# Redesigning an antibody Fv against RimM

The target was the ribosome maturation factor RimM from Desulfobacterales, possibly a single domain of it.

Target sequence: MLQGDYLLIGKIVGVHGLKGVLKIVSFAESLSFFIPDSELILKHAGHEQQTCIVKWSKPHKQQNVLLCLYGIDNCTQAESLIDYELFVEASCLPELEQGTYYWKDLIGLWVFTEDETFLGELVSIMPTGSNDVYVIKDRDKEILIPALESVVLNINLEDQIMQVRLPEGLL

Starting Fv: VH: EVHLLESGGNLVQPGGSLRLSCAASGFTFMARSMSWVRQAPGKGLEWVSGVNPKGRSTDYADAVKGRFTITRDNSKNTLYLQMNSLRAEDTAIYYCAKLSLVKKKYIFLSWGQGTLVTVSS VL: DIQMTQSPSSLSASVGDRVTITCQASQDISNGLAWYQQKPGKAPELRIYDASKLLTGVPSRFSGSGSGTDFTFTISSLQPEDIATYYCQQALKYPLTFGPGTKVDIK

Here is the predicted structure of the unmutated complex.
């Protein structure tokens, strides 16, 4: 839900453990907003908004996410954030421009899921009548990834990394 | 919890060699660029070298280019810096640092404790 | 390469004083500026990125401003635990470069 230039993506509802891990109810369909090094904005009525950077996240029960942030290292800090809402800037939602990448620049990228599971290296691209298919290999495993906006979430040519969202059951 | 631990700092003579190591844990090491940043005694911070996740793309500060080699072993979650032809001006604490791209800007979110390299006769 | 300068090189102030440190880049870096705090004997720690964004967990007495080539870091009410050296860093492109640092002490 947009609130001006921000999109609401979750709410901190509790603390997990003693090391500053937050329990989040996610309003997003996937973990794509919670991948490491993502910037999030914390808001709570009567307080100035804060920016934060994700250290790690992982699923916790169906609708919950465990979230660890840089700068939040203990239970006291984490408890002070209960009831804060999590936002992303709306201007940062589009990360990939269609047609801005040469195939030569994509060959060799390491491909990860949005939760940082390594899938392999992009070794070839198969053109089709509708969408290109990226061929990802890890030793003797092969995964075919459609080059769809809903699937390819991020390309970082400097780091030689691609992040993808796998449909459930695609492995 | 992100943790970086440097080792291998020592006293060496000019012209000598030394290899630094950095053990990493608490994050997906193979998915992150890494850097070495040094600090000479009483001086400021100086970026020394960086390497991308695959280990193929490397960059070096001019002062160390040709003498230092950054490498990584993703199977061991370890970053290395091979330092050859050492000079007195290489005397510094060497920090291992996780480089993060946040909003298309390069920032150092996690640092090790540092390891001291002393180059003197 | 983008050179960074800082001013002053050192300062002493009383607890509660407002402290201001400036940083200048040799070319336009937009908002690509980070500030690090290094306490004696410790590694640096990020406090501010994108010139003005305060990292979560950093006290609200810290702030940053500026864009382009001229940047300011402010501690609104200096505390004893703020004794440190502060560094700016241009975050736009390789080689990443730091300012020479500003040492902050209590009188």
């Amino acid at each position: 839900m947009l609130q001006g230039d921000y999109l609401l993506i979750g709410k901190i509802v509790g603390v997990h453990g003693l090391k500053g891990v937050l329990k989040i109810v996610s309003f997003a369909e996937s973990l794509s907003f919670f991948i490491p090094d993502s910037e999030l904005i914390l808001k709570h009525a009567g307080h100035e908004q804060q920016t934060c950077i994700v250290k790690w996240s992982k699923p916790h029960k169906q609708q919950n996410v465990l979230l660890c942030l840089y700068g939040i290292d203990n239970c006291t800090q984490a408890e002070s954030l209960i009831d804060y809402e999590l936002f992303v800037e709306a201007s940062c939602l589009p990360e990939l421009e269609q047609g801005t990448y040469y195939w030569k620049d994509l060959i060799g990228l390491w491909v990860f899921t949005e939760d940082e599971t390594f899938l392999g290296e992009l070794v070839s691209i198969m053109p089709t009548g509708s969408n290109d298919v990226y061929v990802i290999k890890d030793r003797d495993k092969e995964i075919l990834i459609p080059a769809l906006e809903s699937v390819v979430l991020n390309i970082n040519l400097e780091d030689q990394i691609m992040q993808v969202r796998l449909p459930e059951g695609l492995l | 919890e992100v943790h970086l631990l440097e080792s291998g700092g020592n006293l060496v003579q000019p012209g000598g060699s030394l290899r630094l190591s950095c053990a990493a844990s608490g994050f997906t090491f193979m998915a992150r660029s890494m850097s070495w940043v040094r600090q000479a005694p009483g001086k400021g911070l100086e970026w020394v070298s960086g390497v991308n996740p695959k280990g193929r793309s490397t960059d070096y500060a001019d002062a160390v280019k040709g003498r230092f080699t950054i490498t990584r072993d993703n199977s061991k979650n370890t970053l290395y810096l091979q330092m050859n032809s050492l000079r007195a001006e290489d005397t510094a604490i060497y920090y291992c640092a996780k480089l993060s791209l946040v909003k298309k800007k390069y920032i150092f979110l996690s640092w090790g404790q540092g390891t001291l390299v002393t180059v003197s006769s | 390469d983008i050179q960074m300068t800082q001013s002053p090189s050192s300062l002493s102030a009383s607890v509660g004083d407002r402290v201001t440190i400036t940083c200048q880049a040799s070319q336009d870096i937009s908002n690509g500026l980070a500030w690090y705090q290094q306490k004696p004997g410790k590694a640096p720690e990020l406090r501010i990125y994108d010139a003005s964004k305060l990292l979560t967990g950093v006290p609200s007495r810290f702030s940053g401003s500026g864009s382009g080539t001229d940047f300011t870091f402010t501690i609104s009410s200096l505390q004893p635990e703020d004794i440190a050296t502060y560094y700016c860093q241009q975050a736009l492109k390789y080689p990443l470069t730091f300012g020479p640092g500003t040492k902050v002490d209590i009188k």

Residues are numbered sequentially along each chain; those labelled heavy or light belong to the antibody, and all others to the target. All structures and binding effects here were computed and would need testing at the bench.

The starting design sat on a largely acidic surface. CDR-H1 and CDR-H2 covered Trp110, Phe112, Asp159 and Gln160, while CDR-H3 and the light chain around CDR-L2 met Asp37, Glu39, Ile53 and Tyr70. Each design was compared with the parent sequence, the best up to that point.

## 1. Heavy S100R

On this prediction, heavy S100R made binding about the same. In CDR-H3, heavy Ser100 had hydrogen-bonded to Asp37; arginine bonded to that residue's backbone and reached Ile53. However, heavy Val102 lost Ile53 and heavy Lys103 lost its salt bridge to Glu39, perhaps cancelling any gain.

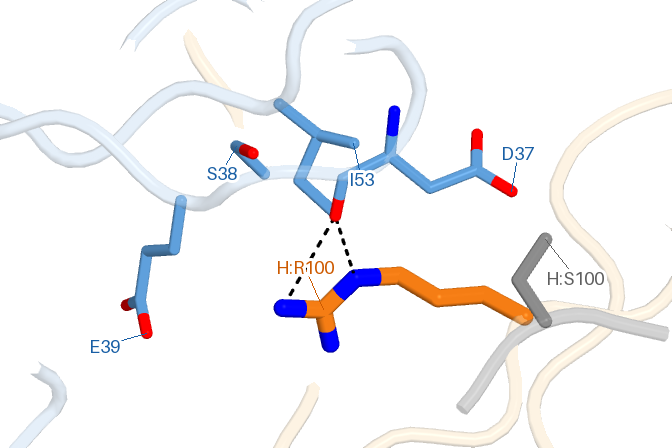
Heavy S100R beside Asp37, Glu39 and Ile53, with the old side chain gray, the new one orange and target residues blue. The close-ups each come from a single predicted structure, whose polar contacts are dashed; the text follows the consensus of the predictions, so the two can differ.

## 2. Heavy S33M and light Y49P

Engineered into the parent sequence, heavy S33M and light Y49P greatly loosened predicted binding. Heavy Ser33 had hydrogen-bonded to Asp159, and the framework residue light Tyr49 to Glu39 while lying against Ile53. Both replacements removed a hydroxyl facing an acid, but the complex could not be modelled reliably, and either could have been responsible.

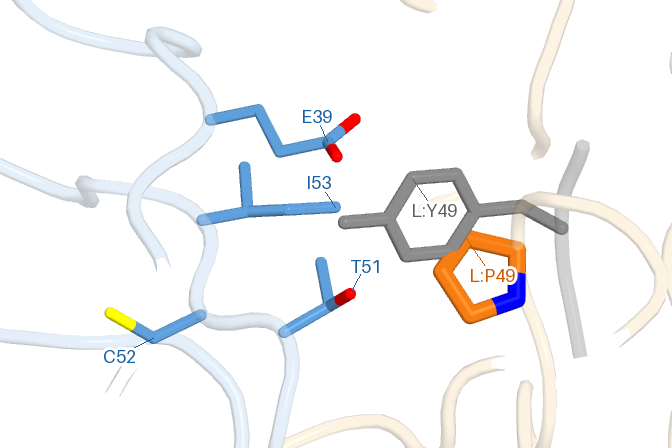
Light Y49P near Glu39, Thr51 and Ile53.

## 3. Heavy L109S

Introducing heavy L109S left predicted affinity essentially unchanged. At this CDR-H3 position, leucine had rested against Ile53 and Tyr70. Serine gave up Ile53 but hydrogen-bonded to Tyr70, apparently an even trade.

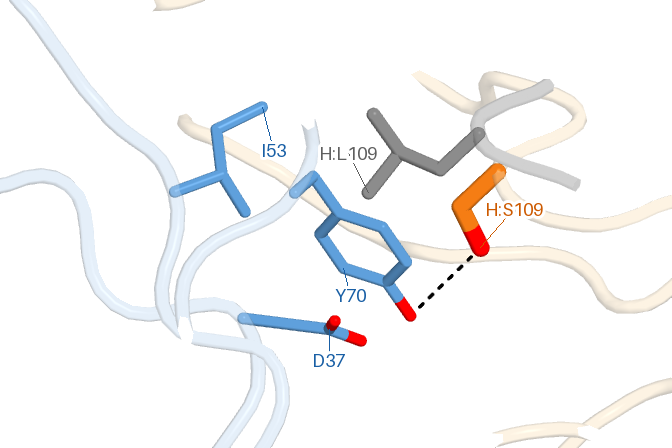
Heavy L109S with Asp37, Ile53 and Tyr70.

## 4. Light K53S

Light K53S left computed binding intact. The CDR-L2 lysine had formed salt bridges with Glu39 and Glu89, whereas serine only grazed Glu39 and Thr51. Those bridges may have been worth little, as often happens when water competes for the charges.

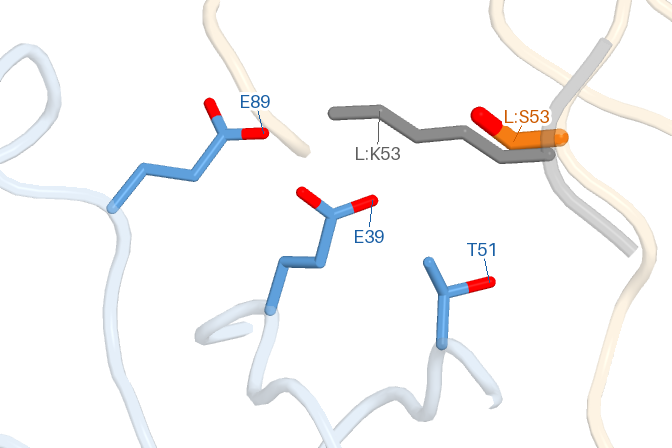
Light K53S near Glu39, Thr51 and Glu89.

## 5. Heavy R32L, heavy R56M and light L54Y

Against the parent sequence, heavy R32L, heavy R56M and light L54Y likely lost on predicted binding. No dependable structure emerged. Heavy Arg32 in CDR-H1 had bridged Asp37 and Glu116, which leucine cannot do. Heavy Arg56 and light Leu54 had hardly engaged the target, making heavy R32L the leading suspect, though it was not tested alone.

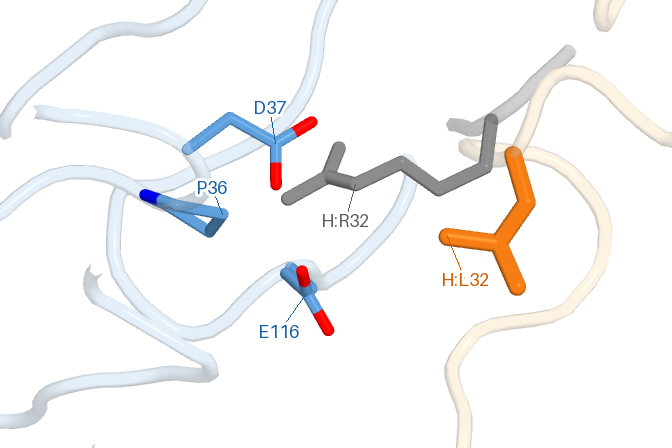
Heavy R32L beside Pro36, Asp37 and Glu116.

## 6. Heavy K54F, light L54E and light T56S

Together, heavy K54F, light L54E and light T56S made predicted binding weaker, and the fit became uncertain. Phenylalanine could not reproduce heavy Lys54's salt bridge to Glu121 or its hydrogen bond to the Gly108 backbone. Light Thr56, which had bonded to the Thr51 backbone and touched Cys52 and Ile72, lost a methyl group, while light L54E added negative charge near an acidic surface. Their contributions could not be separated.

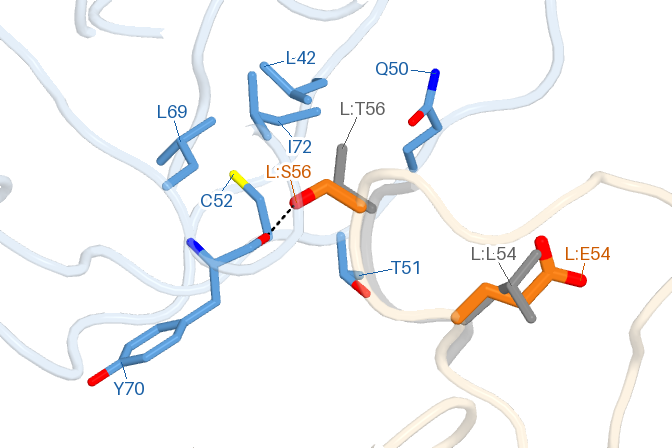
Light T56S and L54E near Thr51, Cys52 and Ile72.

## 7. Heavy N52H, K54V and V102H

Heavy N52H, K54V and V102H sharply loosened modelled binding, leaving no trustworthy placement. Heavy Asn52 had hydrogen-bonded to Gln160, heavy Lys54 had lain against Trp110, and heavy Val102 against Ile53. The bulkier histidines may have fitted poorly, though the valine could also have contributed.

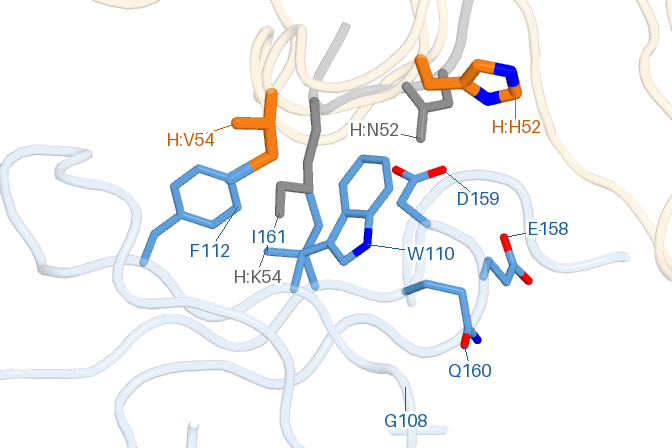
Heavy K54V and N52H near Trp110, Asp159 and Gln160.

## 8. Heavy K54H, light Y49G and light L55K

Introducing heavy K54H, light Y49G and light L55K greatly decreased predicted affinity. Besides altering the CDR-H2 contact with Trp110, these replacements removed light Tyr49's ring and put a charge where light Leu55 had met Ile53 and Tyr70. Disrupting that hydrophobic cover was a plausible cause, but no reliable structure was available to confirm it.

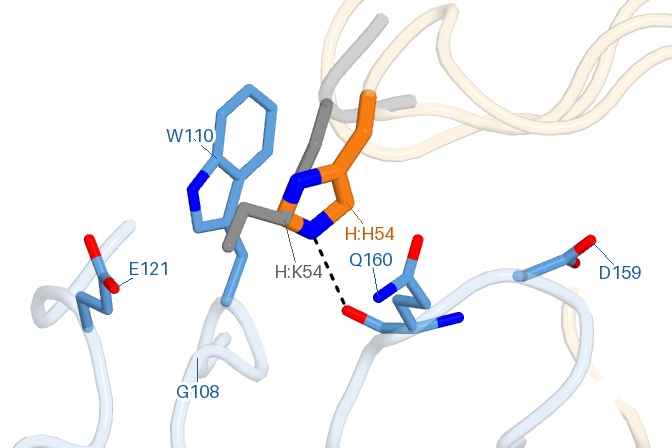
Heavy K54H among Gly108, Trp110, Glu121 and Gln160.

## 9. Heavy P53E

Heavy P53E left expected binding about where it was. The CDR-H2 proline had contacted Asp159 and Ile161, while glutamate found no lasting partner. Heavy Ser33 and Asn52 also lost their hydrogen bonds, and light Thr56 switched a backbone bond from Thr51 to Tyr70. The contacts did not explain the tie.

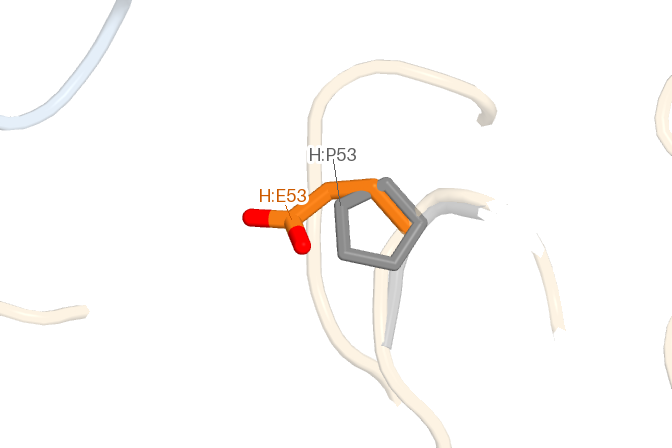
Heavy P53E, with the old binder laid onto the new pose and no target residue close enough to draw.

## 10. Heavy K54P

Against the parent sequence, heavy K54P likely won on predicted binding. Proline kept lysine's contacts with Trp110 and Gln160 but gave up Glu121 and Gly108. Heavy Arg56 took over the bond to the Gly108 backbone, and heavy Asn52 gained one to the Glu158 backbone. Proline restricts its own backbone and may have settled CDR-H2 into a favorable shape, which phenylalanine, valine and histidine need not have done. This design became the parent sequence.

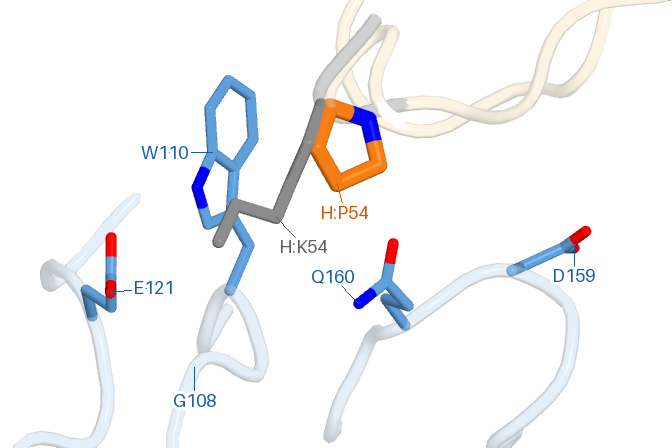
Heavy K54P beside Gly108, Trp110, Glu121 and Gln160.

## 11. Heavy S57K and L101Y

On this prediction, heavy S57K and L101Y made binding stronger. Heavy Ser57 had lacked a stable partner; lysine reached Glu158 and Gln160 and hydrogen-bonded to the Leu157 backbone. Heavy Leu101 had only brushed Asp37 and Asn156, whereas tyrosine settled against Asn156. Heavy Tyr106 also gained a hydrogen bond to Asp159. Longer side chains apparently engaged more of this target loop, and both replacements were carried forward.

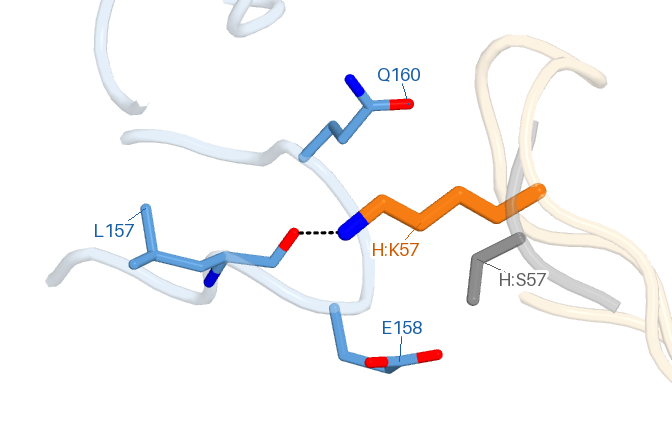
Heavy S57K with Leu157, Glu158 and Gln160.

## 12. Heavy S100I, Y106R and L109D

Engineered into the parent sequence, heavy S100I, Y106R and L109D tightened predicted binding. Isoleucine exchanged serine's hydrogen bond for packing against Asp37, Ile53 and Tyr70. Arginine traded tyrosine's bonds to Asn156 and Asp159 for a salt bridge to Glu158. Aspartate kept Tyr70 but released Ile53.

Nearby, heavy Tyr101 gained a backbone hydrogen bond to Asp37, while heavy Lys98 lost its salt bridge there. Hydrophobic coverage and charge pairing may both have helped, but no replacement could be credited alone. All entered the parent sequence.

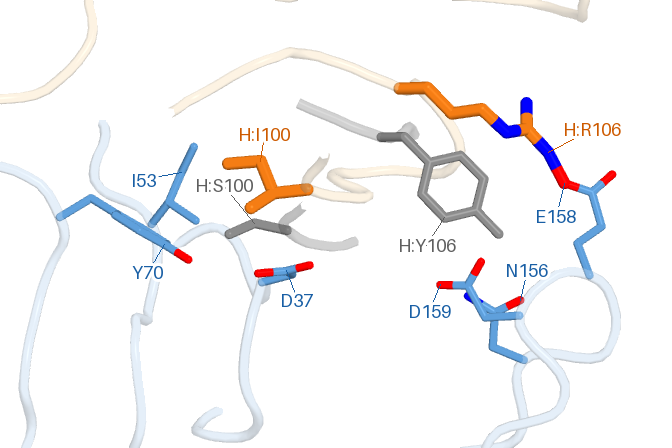
Heavy S100I and Y106R with Asp37, Ile53, Tyr70 and Glu158.

## 13. Heavy N52L, heavy D109E and light Y49D

Introducing heavy N52L, heavy D109E and light Y49D decreased predicted affinity severely, and the binding mode was unresolved. Leucine could not make heavy Asn52's hydrogen bonds to Glu158 and Gln160. Aspartate in place of light Tyr49 would face Glu39 with a like charge. Either seemed more disruptive than lengthening the acid beside Tyr70.

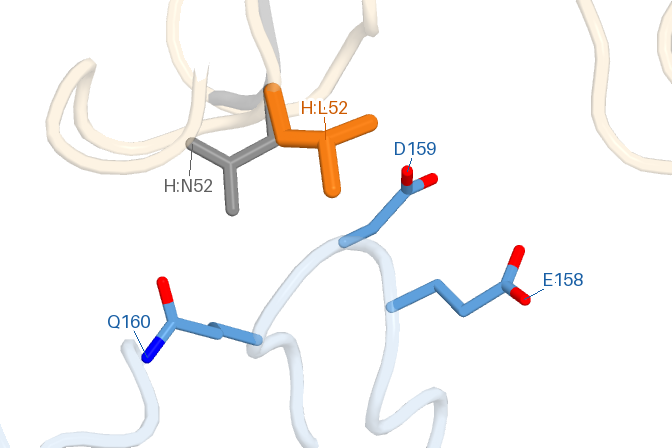
Heavy N52L near Glu158, Asp159 and Gln160, with the variant laid onto the earlier design's pose.

## 14. Heavy P53A and Y101D

Heavy P53A and Y101D lowered computed binding. Alanine kept proline's contact with Ile161 but lost Asp159. Aspartate hydrogen-bonded to Asn156, where tyrosine had rested, but sat close to Asp159, and heavy Asp59 now approached Glu158. Since heavy position 53 had earlier tolerated glutamate, repulsion at heavy position 101 was the likelier cause.

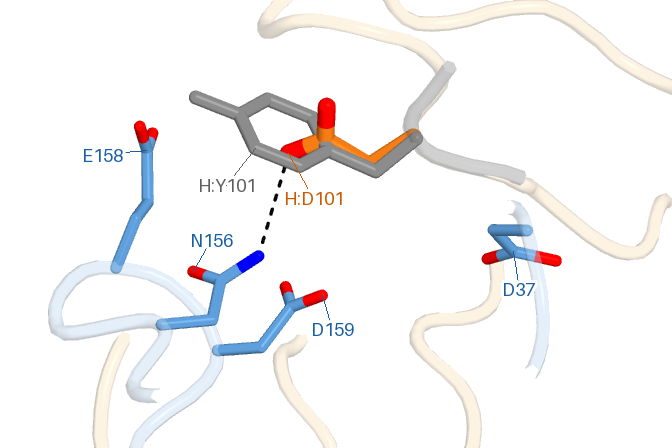
Heavy Y101D near Asp37, Asn156 and Asp159.

## 15. Heavy R32Q and N52T

Against the parent sequence, heavy R32Q and N52T likely lost on predicted binding, by a wide margin. Glutamine gave up arginine's salt bridges to Asp37 and Glu116. Threonine kept asparagine's bond to Gln160 but missed the Glu158 backbone. The antibody shifted, and heavy Lys57 lost Leu157 and Gln160, suggesting that one or both original residues had helped position the loops.

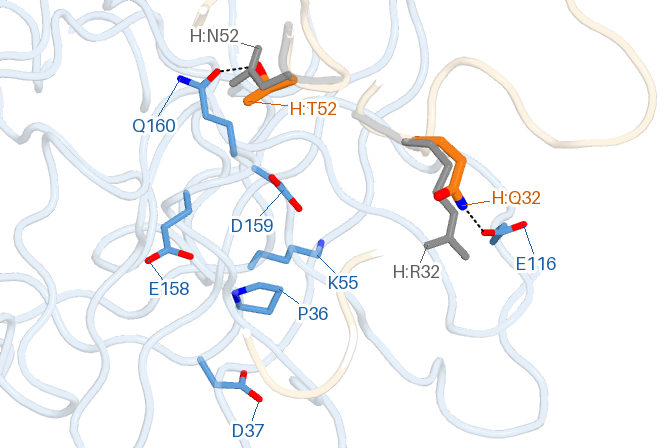
Heavy N52T and R32Q with Asp37, Glu116, Glu158 and Gln160.

## What this target wants from a binder

Design 12 was the best overall, carrying heavy K54P, S57K, S100I, L101Y, Y106R and L109D. It was predicted to bind far better than the start, with moderate confidence in the modelled interface.

Final Fv: VH: EVHLLESGGNLVQPGGSLRLSCAASGFTFMARSMSWVRQAPGKGLEWVSGVNPPGRKTDYADAVKGRFTITRDNSKNTLYLQMNSLRAEDTAIYYCAKLIYVKKKRIFDSWGQGTLVTVSS VL: DIQMTQSPSSLSASVGDRVTITCQASQDISNGLAWYQQKPGKAPELRIYDASKLLTGVPSRFSGSGSGTDFTFTISSLQPEDIATYYCQQALKYPLTFGPGTKVDIK

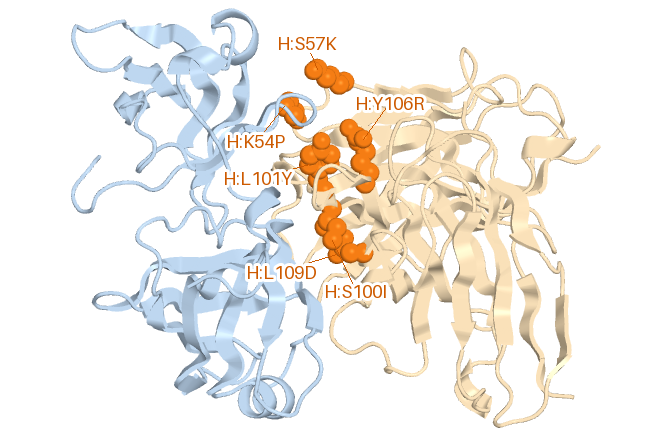
The final complex, with the target pale blue, the binder pale orange and side chains that differ from the start as orange spheres.

The predictions favored proline at heavy position 54 against Trp110, the only improvement traced to a single replacement. In combination, they favored lysine at heavy 57 and arginine at heavy 106 along the Leu157–Gln160 stretch, tyrosine at heavy 101 beside Asn156, and isoleucine at heavy 100 over Ile53 and Tyr70. Heavy Met30, never varied, covered the aromatic patch of Trp110, Phe112 and Phe118.

They also favored keeping heavy Arg32 between Asp37 and Glu116, heavy Asn52 as a compact hydrogen-bonding partner for Glu158 and Gln160, and light Tyr49 across Glu39 and Ile53. Every design that replaced one of these fared worse, though always alongside other changes. Heavy positions 53 and 109 and light position 53 were more forgiving.

The changes to avoid, on these predictions, were acids directly facing Glu39 or Asp159 and loss of the hydrophobic cover on Ile53. Positive charge was no guarantee of improvement: arginine at heavy 100 only tied, and its arrival cost neighboring residues their contacts.